Editing a nanobody against a Paenibacillus LSM domain

The surface this nanobody covers is a patch of beta strands and neighbouring loops on an LSM domain-containing protein from Paenibacillus. Valine and methionine side chains lie on the strands, with acidic, basic and aromatic residues nearby.

Target sequence: MEKQEIFMKGYINKVIKITFLDNLYVTGMYVDYYYSNNVIVLVPEDGHDDARLLIPLSAIKTIARWLH

Starting nanobody: EVQLVESGGGLVQPGGSLRLSCAASGFTSNILIVGWFRQAPGQEREFVALIMIGSGLTDYEDSAKGRFTISRDNAKNTVYLQMNSLKPEDTGVYFCAAYARDRDTDTRYTYWGQGTQVTVSS

Predicted starting complex, target first:
Amino acid sequence: MEKQEIFMKGYINKVIKITFLDNLYVTGMYVDYYYSNNVIVLVPEDGHDDARLLIPLSAIKTIARWLH
Amino acid sequence: EVQLVESGGGLVQPGGSLRLSCAASGFTSNILIVGWFRQAPGQEREFVALIMIGSGLTDYEDSAKGRFTISRDNAKNTVYLQMNSLKPEDTGVYFCAAYARDRDTDTRYTYWGQGTQVTVSS
Repeated sequence: MEKQEIFMKGYINKVIKITFLDNLYVTGMYVDYYYSNNVIVLVPEDGHDDARLLIPLSAIKTIARWLH
Repeated sequence: EVQLVESGGGLVQPGGSLRLSCAASGFTSNILIVGWFRQAPGQEREFVALIMIGSGLTDYEDSAKGRFTISRDNAKNTVYLQMNSLKPEDTGVYFCAAYARDRDTDTRYTYWGQGTQVTVSS
């Protein structure tokens, strides 16, 4: 039985901070989620036009709202 | 190295509209994010809206969503905040702020405008 829901749907189109298992982090806007791979699509804060980061949930330690 | 100048504040009745402008000059190519913040007397400054300059994507505080629209004019280094359906609780000094890539990239919003007063009162 597979989940077909958007992971953390309330954070779609919000700027977030993703901390990885090694405590490095990225910040950007959560714009999409790919169910088949459990992948977050993030537009990085310093990206241009079509820049995207594809981040598997398995690499993530924490996700927090970037409220600044 | 970056200067921000707000304009467009004023006195307006509840339900009215205002458009704030934030004109940037100086080393503007390093600007990554422009945001709007507001502060009522005796309150902490609170986030209202931001736009990511490279992508054009926008993020809003929940109470502003649906009423306020942040936008930019790519050619003029200007960011706007269109405020519709204004309420008395929107009253405060509105600041634009920029997060820029420089030597200290871990620093929060480094550049701030002078603020423009928005008063919503009958």

Every structure and binding outcome here comes from prediction, and none has been measured. Residues are numbered sequentially along each chain, without an antibody numbering scheme.

At the start, the nanobody's CDR2 loop lays L50, M52 and L57 over the target's V15, M29 and V43, while CDR1 meets target E45 and D46 and CDR3 reaches target H68. Each step edits the nanobody and is compared with the parent sequence, meaning the best design so far.

1. M52L+Y109R is predicted to be harmful. In the parent sequence, M52 in CDR2 rests against target M29, V43 and E45, and Y109 in CDR3 against target H68. With a branched leucine and a charged arginine in their places, the nanobody has no reliable placement, and either edit could be responsible.

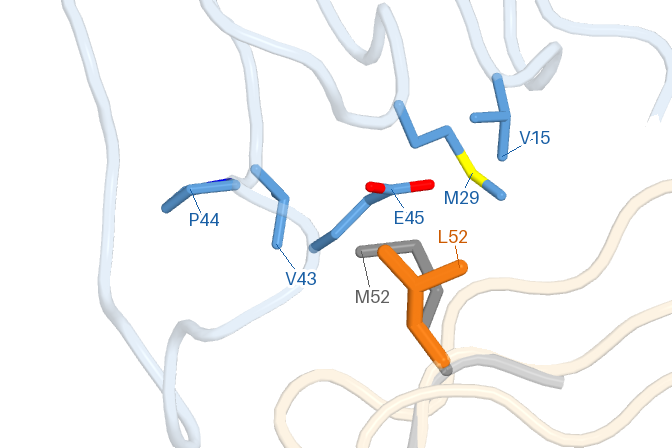
M52L overlaid on the parent pose near target M29, V43 and E45, with the old side chain gray, the new one orange and target residues blue. Dashes in these pictures mark polar contacts in a single prediction; only those that persist from model to model count as bonds in the text.

2. T110I, in CDR3, looks harmless in the prediction but brings no gain, so it is not kept. Threonine has no consistent partner, whereas isoleucine reaches target H68. New hydrogen bonds elsewhere may be offset by the loss of salt bridges to target K14 and R65.

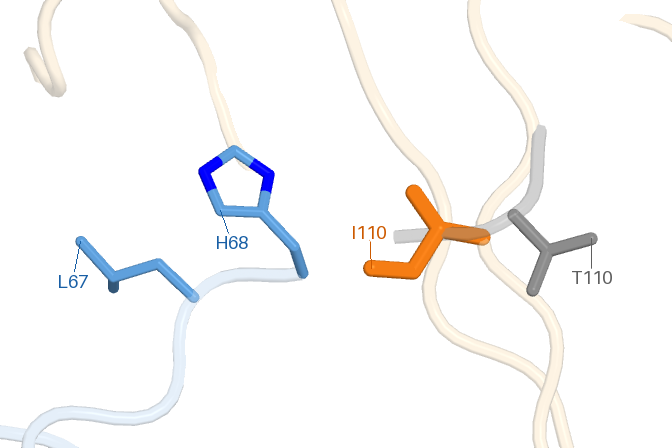
T110I beside target L67 and H68, with the old binder overlaid on the new pose.

3. Y109H makes no real difference to predicted binding, and the parent sequence stays. Histidine gives up the tyrosine's contact with target H68. New packing by other binder residues on target W66 and L67 may compensate.

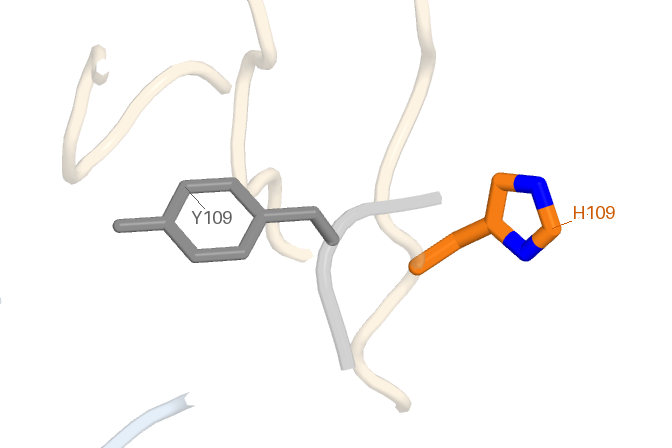
Y109H with the old binder overlaid on the new pose and no target residue near enough to draw.

4. D59W, in CDR2, is predicted to be harmful. The aspartate touches target K14 and V15, hydrogen bonds to the V15 backbone and forms a salt bridge with target R65. Bulky, uncharged tryptophan cannot reproduce that chemistry, which may be why no convincing complex emerges.

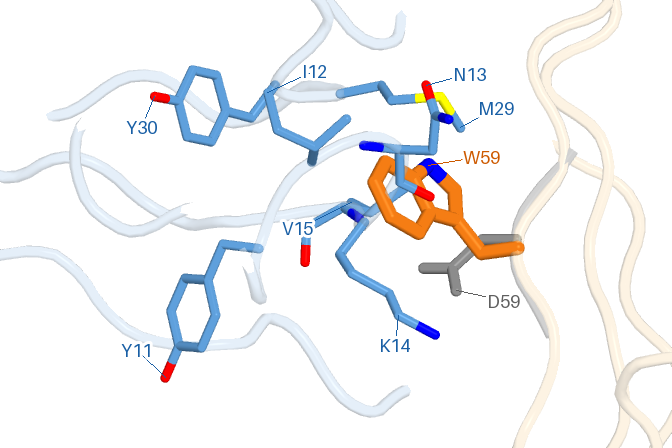
D59W overlaid on the parent pose near target N13, K14 and V15.

5. The prediction for R108Y, in CDR3, is harmful too. Arginine lies against target H68, and although an aromatic ring could in principle stack on histidine, the tyrosine variant cannot be placed with confidence.

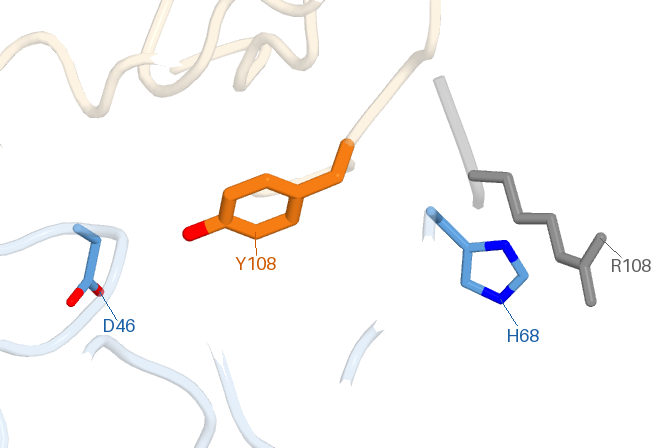
R108Y overlaid on the parent pose near target D46 and H68.

6. L57Y comes out as harmful in the model. This CDR2 leucine covers target M29 and V43, a good hydrophobic match. Tyrosine leaves the binding pose uncertain, perhaps because its ring is too large for the spot.

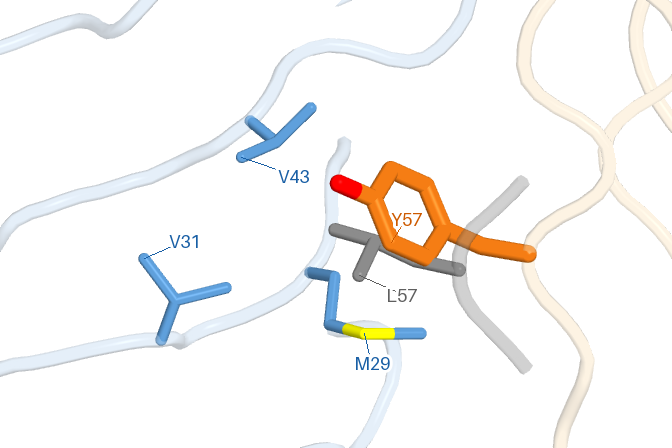
L57Y with target M29, V31 and V43.

7. Together, L50V+R101N are predicted to be harmful. L50 in CDR2 sits on target V15, while R101 in CDR3 only grazes target D46. The pair shortens a hydrophobic side chain and removes a charge, and the resulting loss of a dependable pose cannot be assigned to either alone.

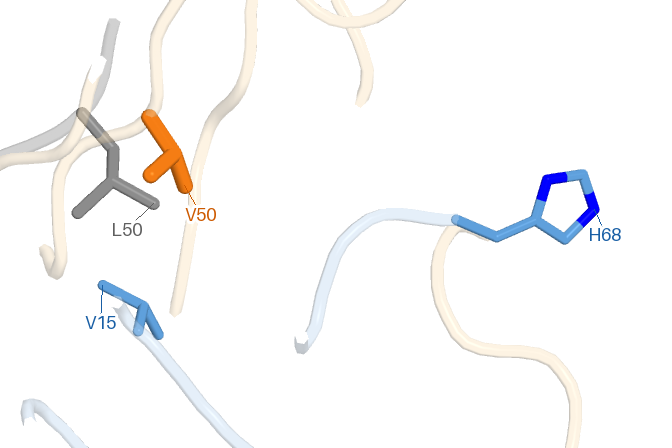
L50V with target V15 and H68.

8. D59L is expected to be harmful. Leucine is much closer to aspartate in size than tryptophan is, yet it also yields no clear pose. That suggests polar chemistry matters beside target K14 and R65, beyond simply fitting the space.

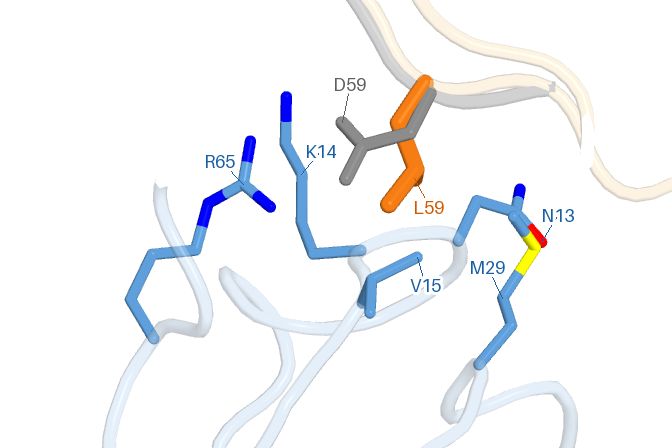
D59L overlaid on the parent pose near target K14, V15 and R65.

9. L57W+R108S is a harmful pair in the prediction. It puts a large ring where leucine meets target M29 and V43, and trims the arginine that reaches target H68. No trustworthy complex results, and the two effects cannot be separated.

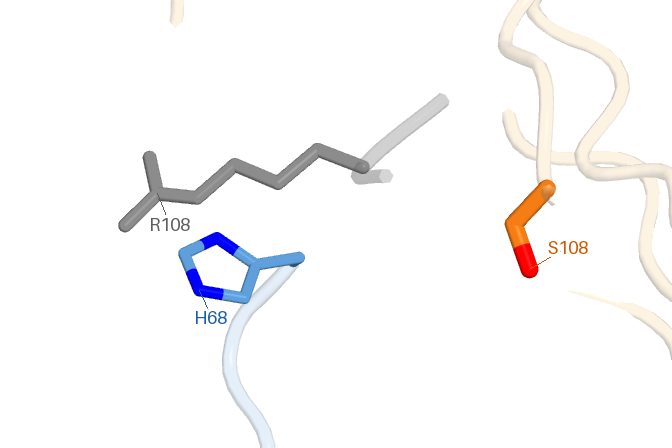
R108S overlaid on the parent pose near target H68.

10. M52W+Y109V is also predicted to be harmful. The flexible methionine on target M29, V43 and E45 becomes a rigid ring system, and the tyrosine on target H68 becomes a short valine. As in step 1, the pose is unresolved and either position could be the cause.

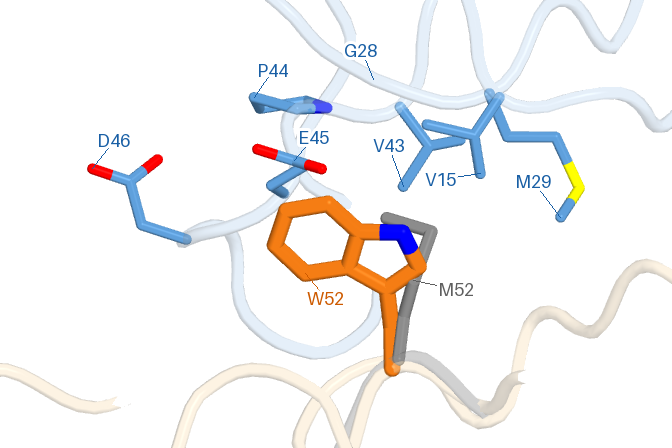
M52W overlaid on the parent pose near target V15, M29, V43 and E45.

11. L50I is computed to be harmful. Isoleucine matches leucine in size and hydrophobicity, yet the variant finds no secure placement. The contact with target V15 may depend on shape, with branching next to the backbone unwelcome, which would also fit the valine in step 7.

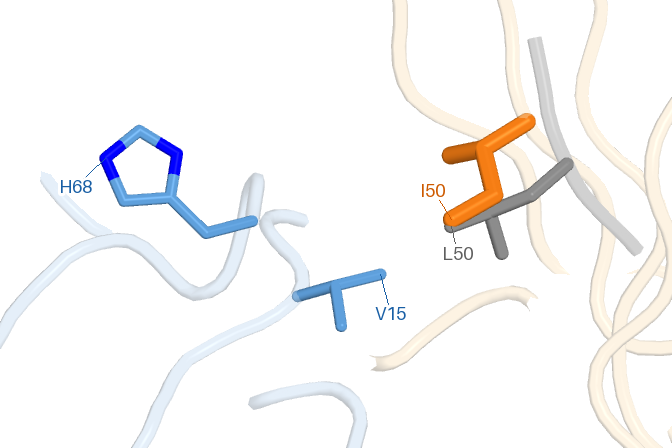
L50I with target V15 and H68.

12. For Y109N, the predicted effect is harmful. The ring that leans on target H68 gives way to a small amide, and the pose becomes unreliable. Since histidine is tolerated without that contact, having a ring here may matter more than touching H68.

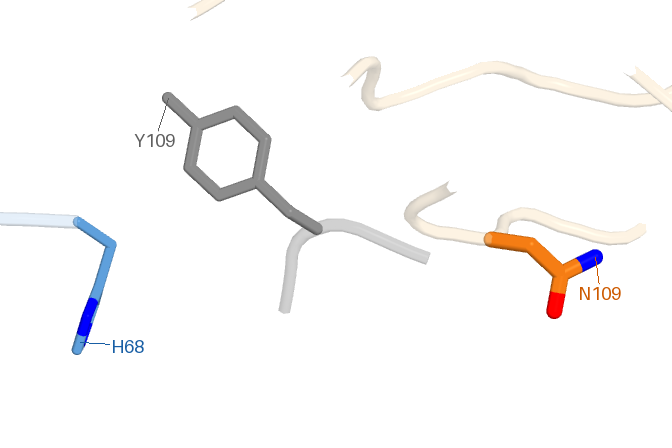
Y109N overlaid on the parent pose near target H68.

13. D59G+R108S is modelled as harmful. It removes the carboxylate that pairs with target R65 and the long side chain that meets target H68. Either loss, or glycine's added flexibility, could explain why the nanobody has no well-defined position.

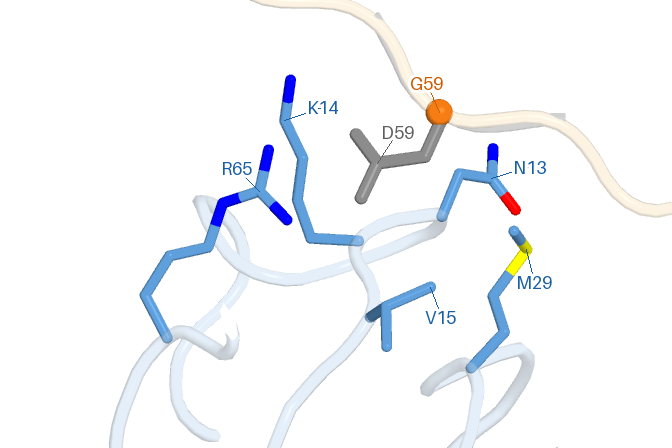
D59G overlaid on the parent pose near target K14, V15 and R65.

14. G54K, in CDR2, is predicted to be harmful. Glycine only brushes target G47 and D49. Lysine might seem a natural partner for that acidic loop, but the variant gives no credible pose, and the contacts do not show why.

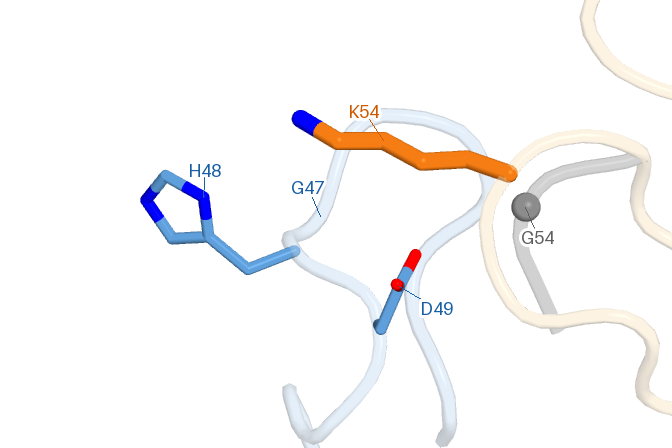
G54K with target G47, H48 and D49.

15. Y99E, in CDR3, is predicted to be helpful and enters the parent sequence. Tyrosine hardly reaches target E45, and glutamate puts a like charge near it, so the local contact does not explain the gain. The benefit may lie elsewhere in CDR3: binder R101 gains a salt bridge to target D46, while binder R103 and R108 settle on target W66 and V15, respectively. The design improves even though binder D59 and Y60 lose polar bonds to the target.

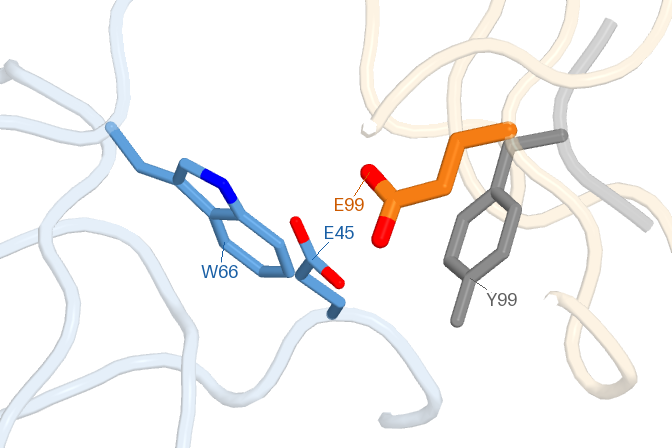
Y99E with target E45 and W66.

16. On this new parent sequence, R108N is harmful by prediction and is dropped. Arginine now spans target V15, W66 and H68, with a salt bridge to E45 and a hydrogen bond to the W66 backbone. The shorter, neutral asparagine hydrogen bonds to target W66 and L67 instead. Its new contacts apparently fail to repay the lost salt bridges, both here and between binder R101 and target D46.

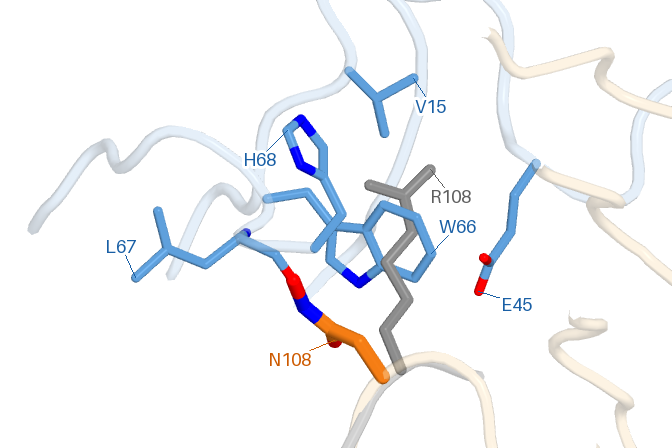
R108N with target V15, E45, W66, L67 and H68.

17. R108N+T110I is predicted to be very helpful, and both edits carry forward. The pose shifts: N108 trades the arginine's broad contacts for a hydrogen bond to target E45, and I110 rests on target L67, where threonine had no steady partner. Binder I33 gains target W66, and framework F37 gains both W66 and L67. Since R108N alone is harmful, T110I makes the difference here, plausibly by supporting this hydrophobic packing. Yet it brought no gain in step 2, so its value seems to depend on the other edits.

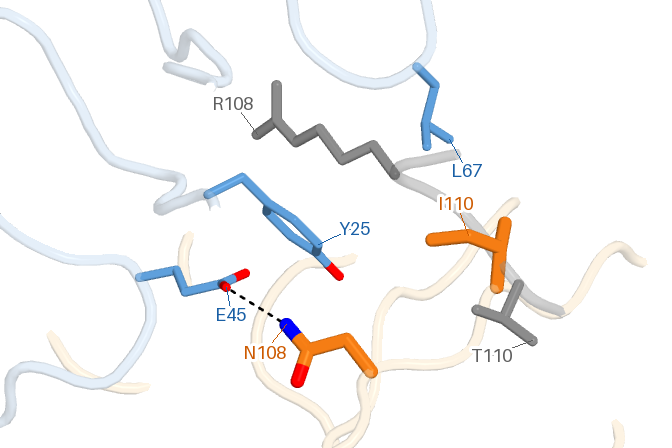
R108N+T110I near target Y25, E45 and L67, with the old binder overlaid on the new pose.

18. G54K, tried on the updated parent sequence, is helpful in the prediction and is kept. Where glycine only skims target G47 and H48, lysine lies along D46, G47 and H48 and hydrogen bonds to the D46 backbone. Binder S55 also gains contact with target D49. The contrast with step 14 suggests that the shifted pose lets lysine fit against this loop.

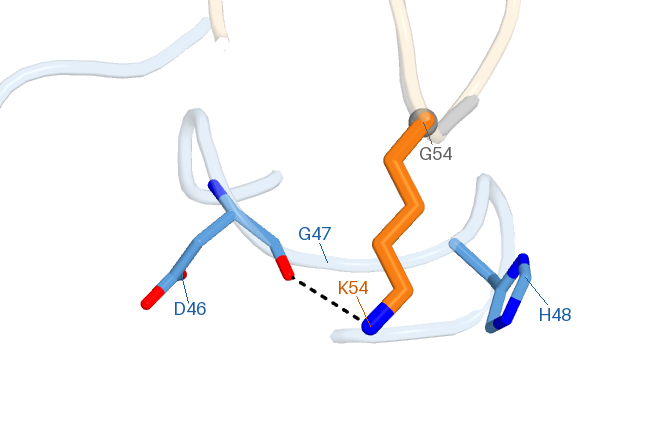
G54K with target D46, G47 and H48.

19. D59W, tried on the updated parent sequence, is predicted to be very harmful and is not kept. Tryptophan touches target N13 and K14 but forfeits the aspartate's salt bridges to K14 and R65 and its hydrogen bond to the V15 backbone. Binder K54 also loses its hydrogen bond to target D46. Packing appears a poor substitute for charge pairing at this basic site.

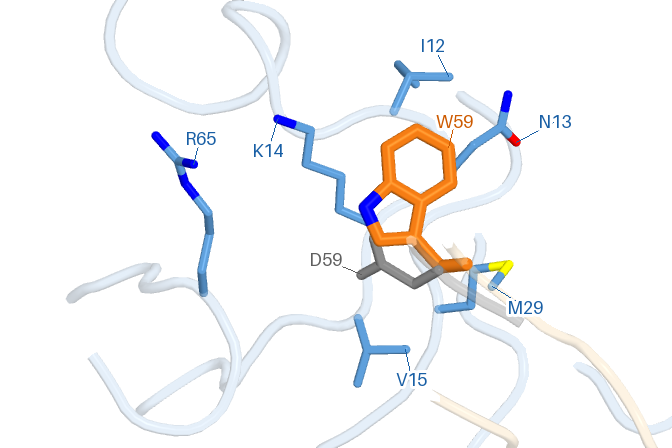
D59W with target N13, K14, V15 and R65.

The best design overall is the one from step 18, carrying G54K+Y99E+R108N+T110I. Its predicted binding is far better than that of the starting nanobody, and its interface is modelled with confidence.

Final nanobody: EVQLVESGGGLVQPGGSLRLSCAASGFTSNILIVGWFRQAPGQEREFVALIMIKSGLTDYEDSAKGRFTISRDNAKNTVYLQMNSLKPEDTGVYFCAAEARDRDTDTNYIYWGQGTQVTVSS

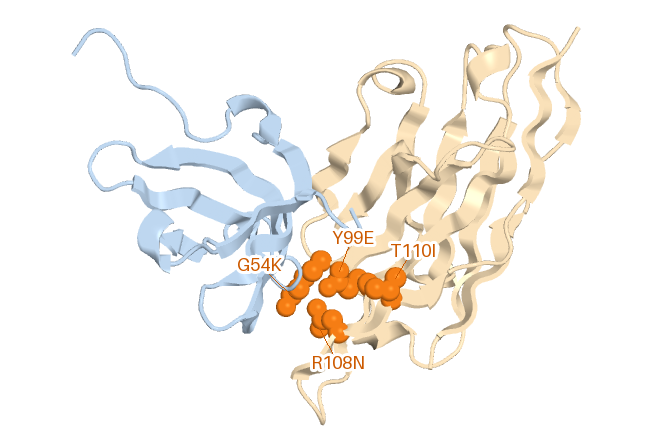
The whole final complex, with the target pale blue, the binder pale orange and the side chains that differ from the start as orange spheres.

On the target's hydrophobic strand patch of V15, M29 and V43, the predictions favor keeping binder L50, M52 and L57. Isoleucine at 50 and tyrosine at 57 each fare worse, while the case for M52 rests on its contacts and on paired edits. Beside target K14 and R65, they favor a small acidic side chain, binder D59, with framework D62 also pairing with K14.

Along the target loop from E45 to D49, the favored partners are polar or basic: binder R101 for salt bridges, and N108 and K54 for hydrogen bonds. Target W66 and L67 take hydrophobic cover from binder I33, F37, I110 and W112. Binder E99 hydrogen bonds to W66, despite the like charge of target E45 nearby.

The predictions argue against hydrophobic replacements at binder position 59, large rings at 57 and, at least in the starting pose, losing the ring at 109. They also favor treating K54, N108 and I110 as a set alongside E99, since K54 and I110 bring no gain singly on the starting design, and N108 is favored only in the company of I110.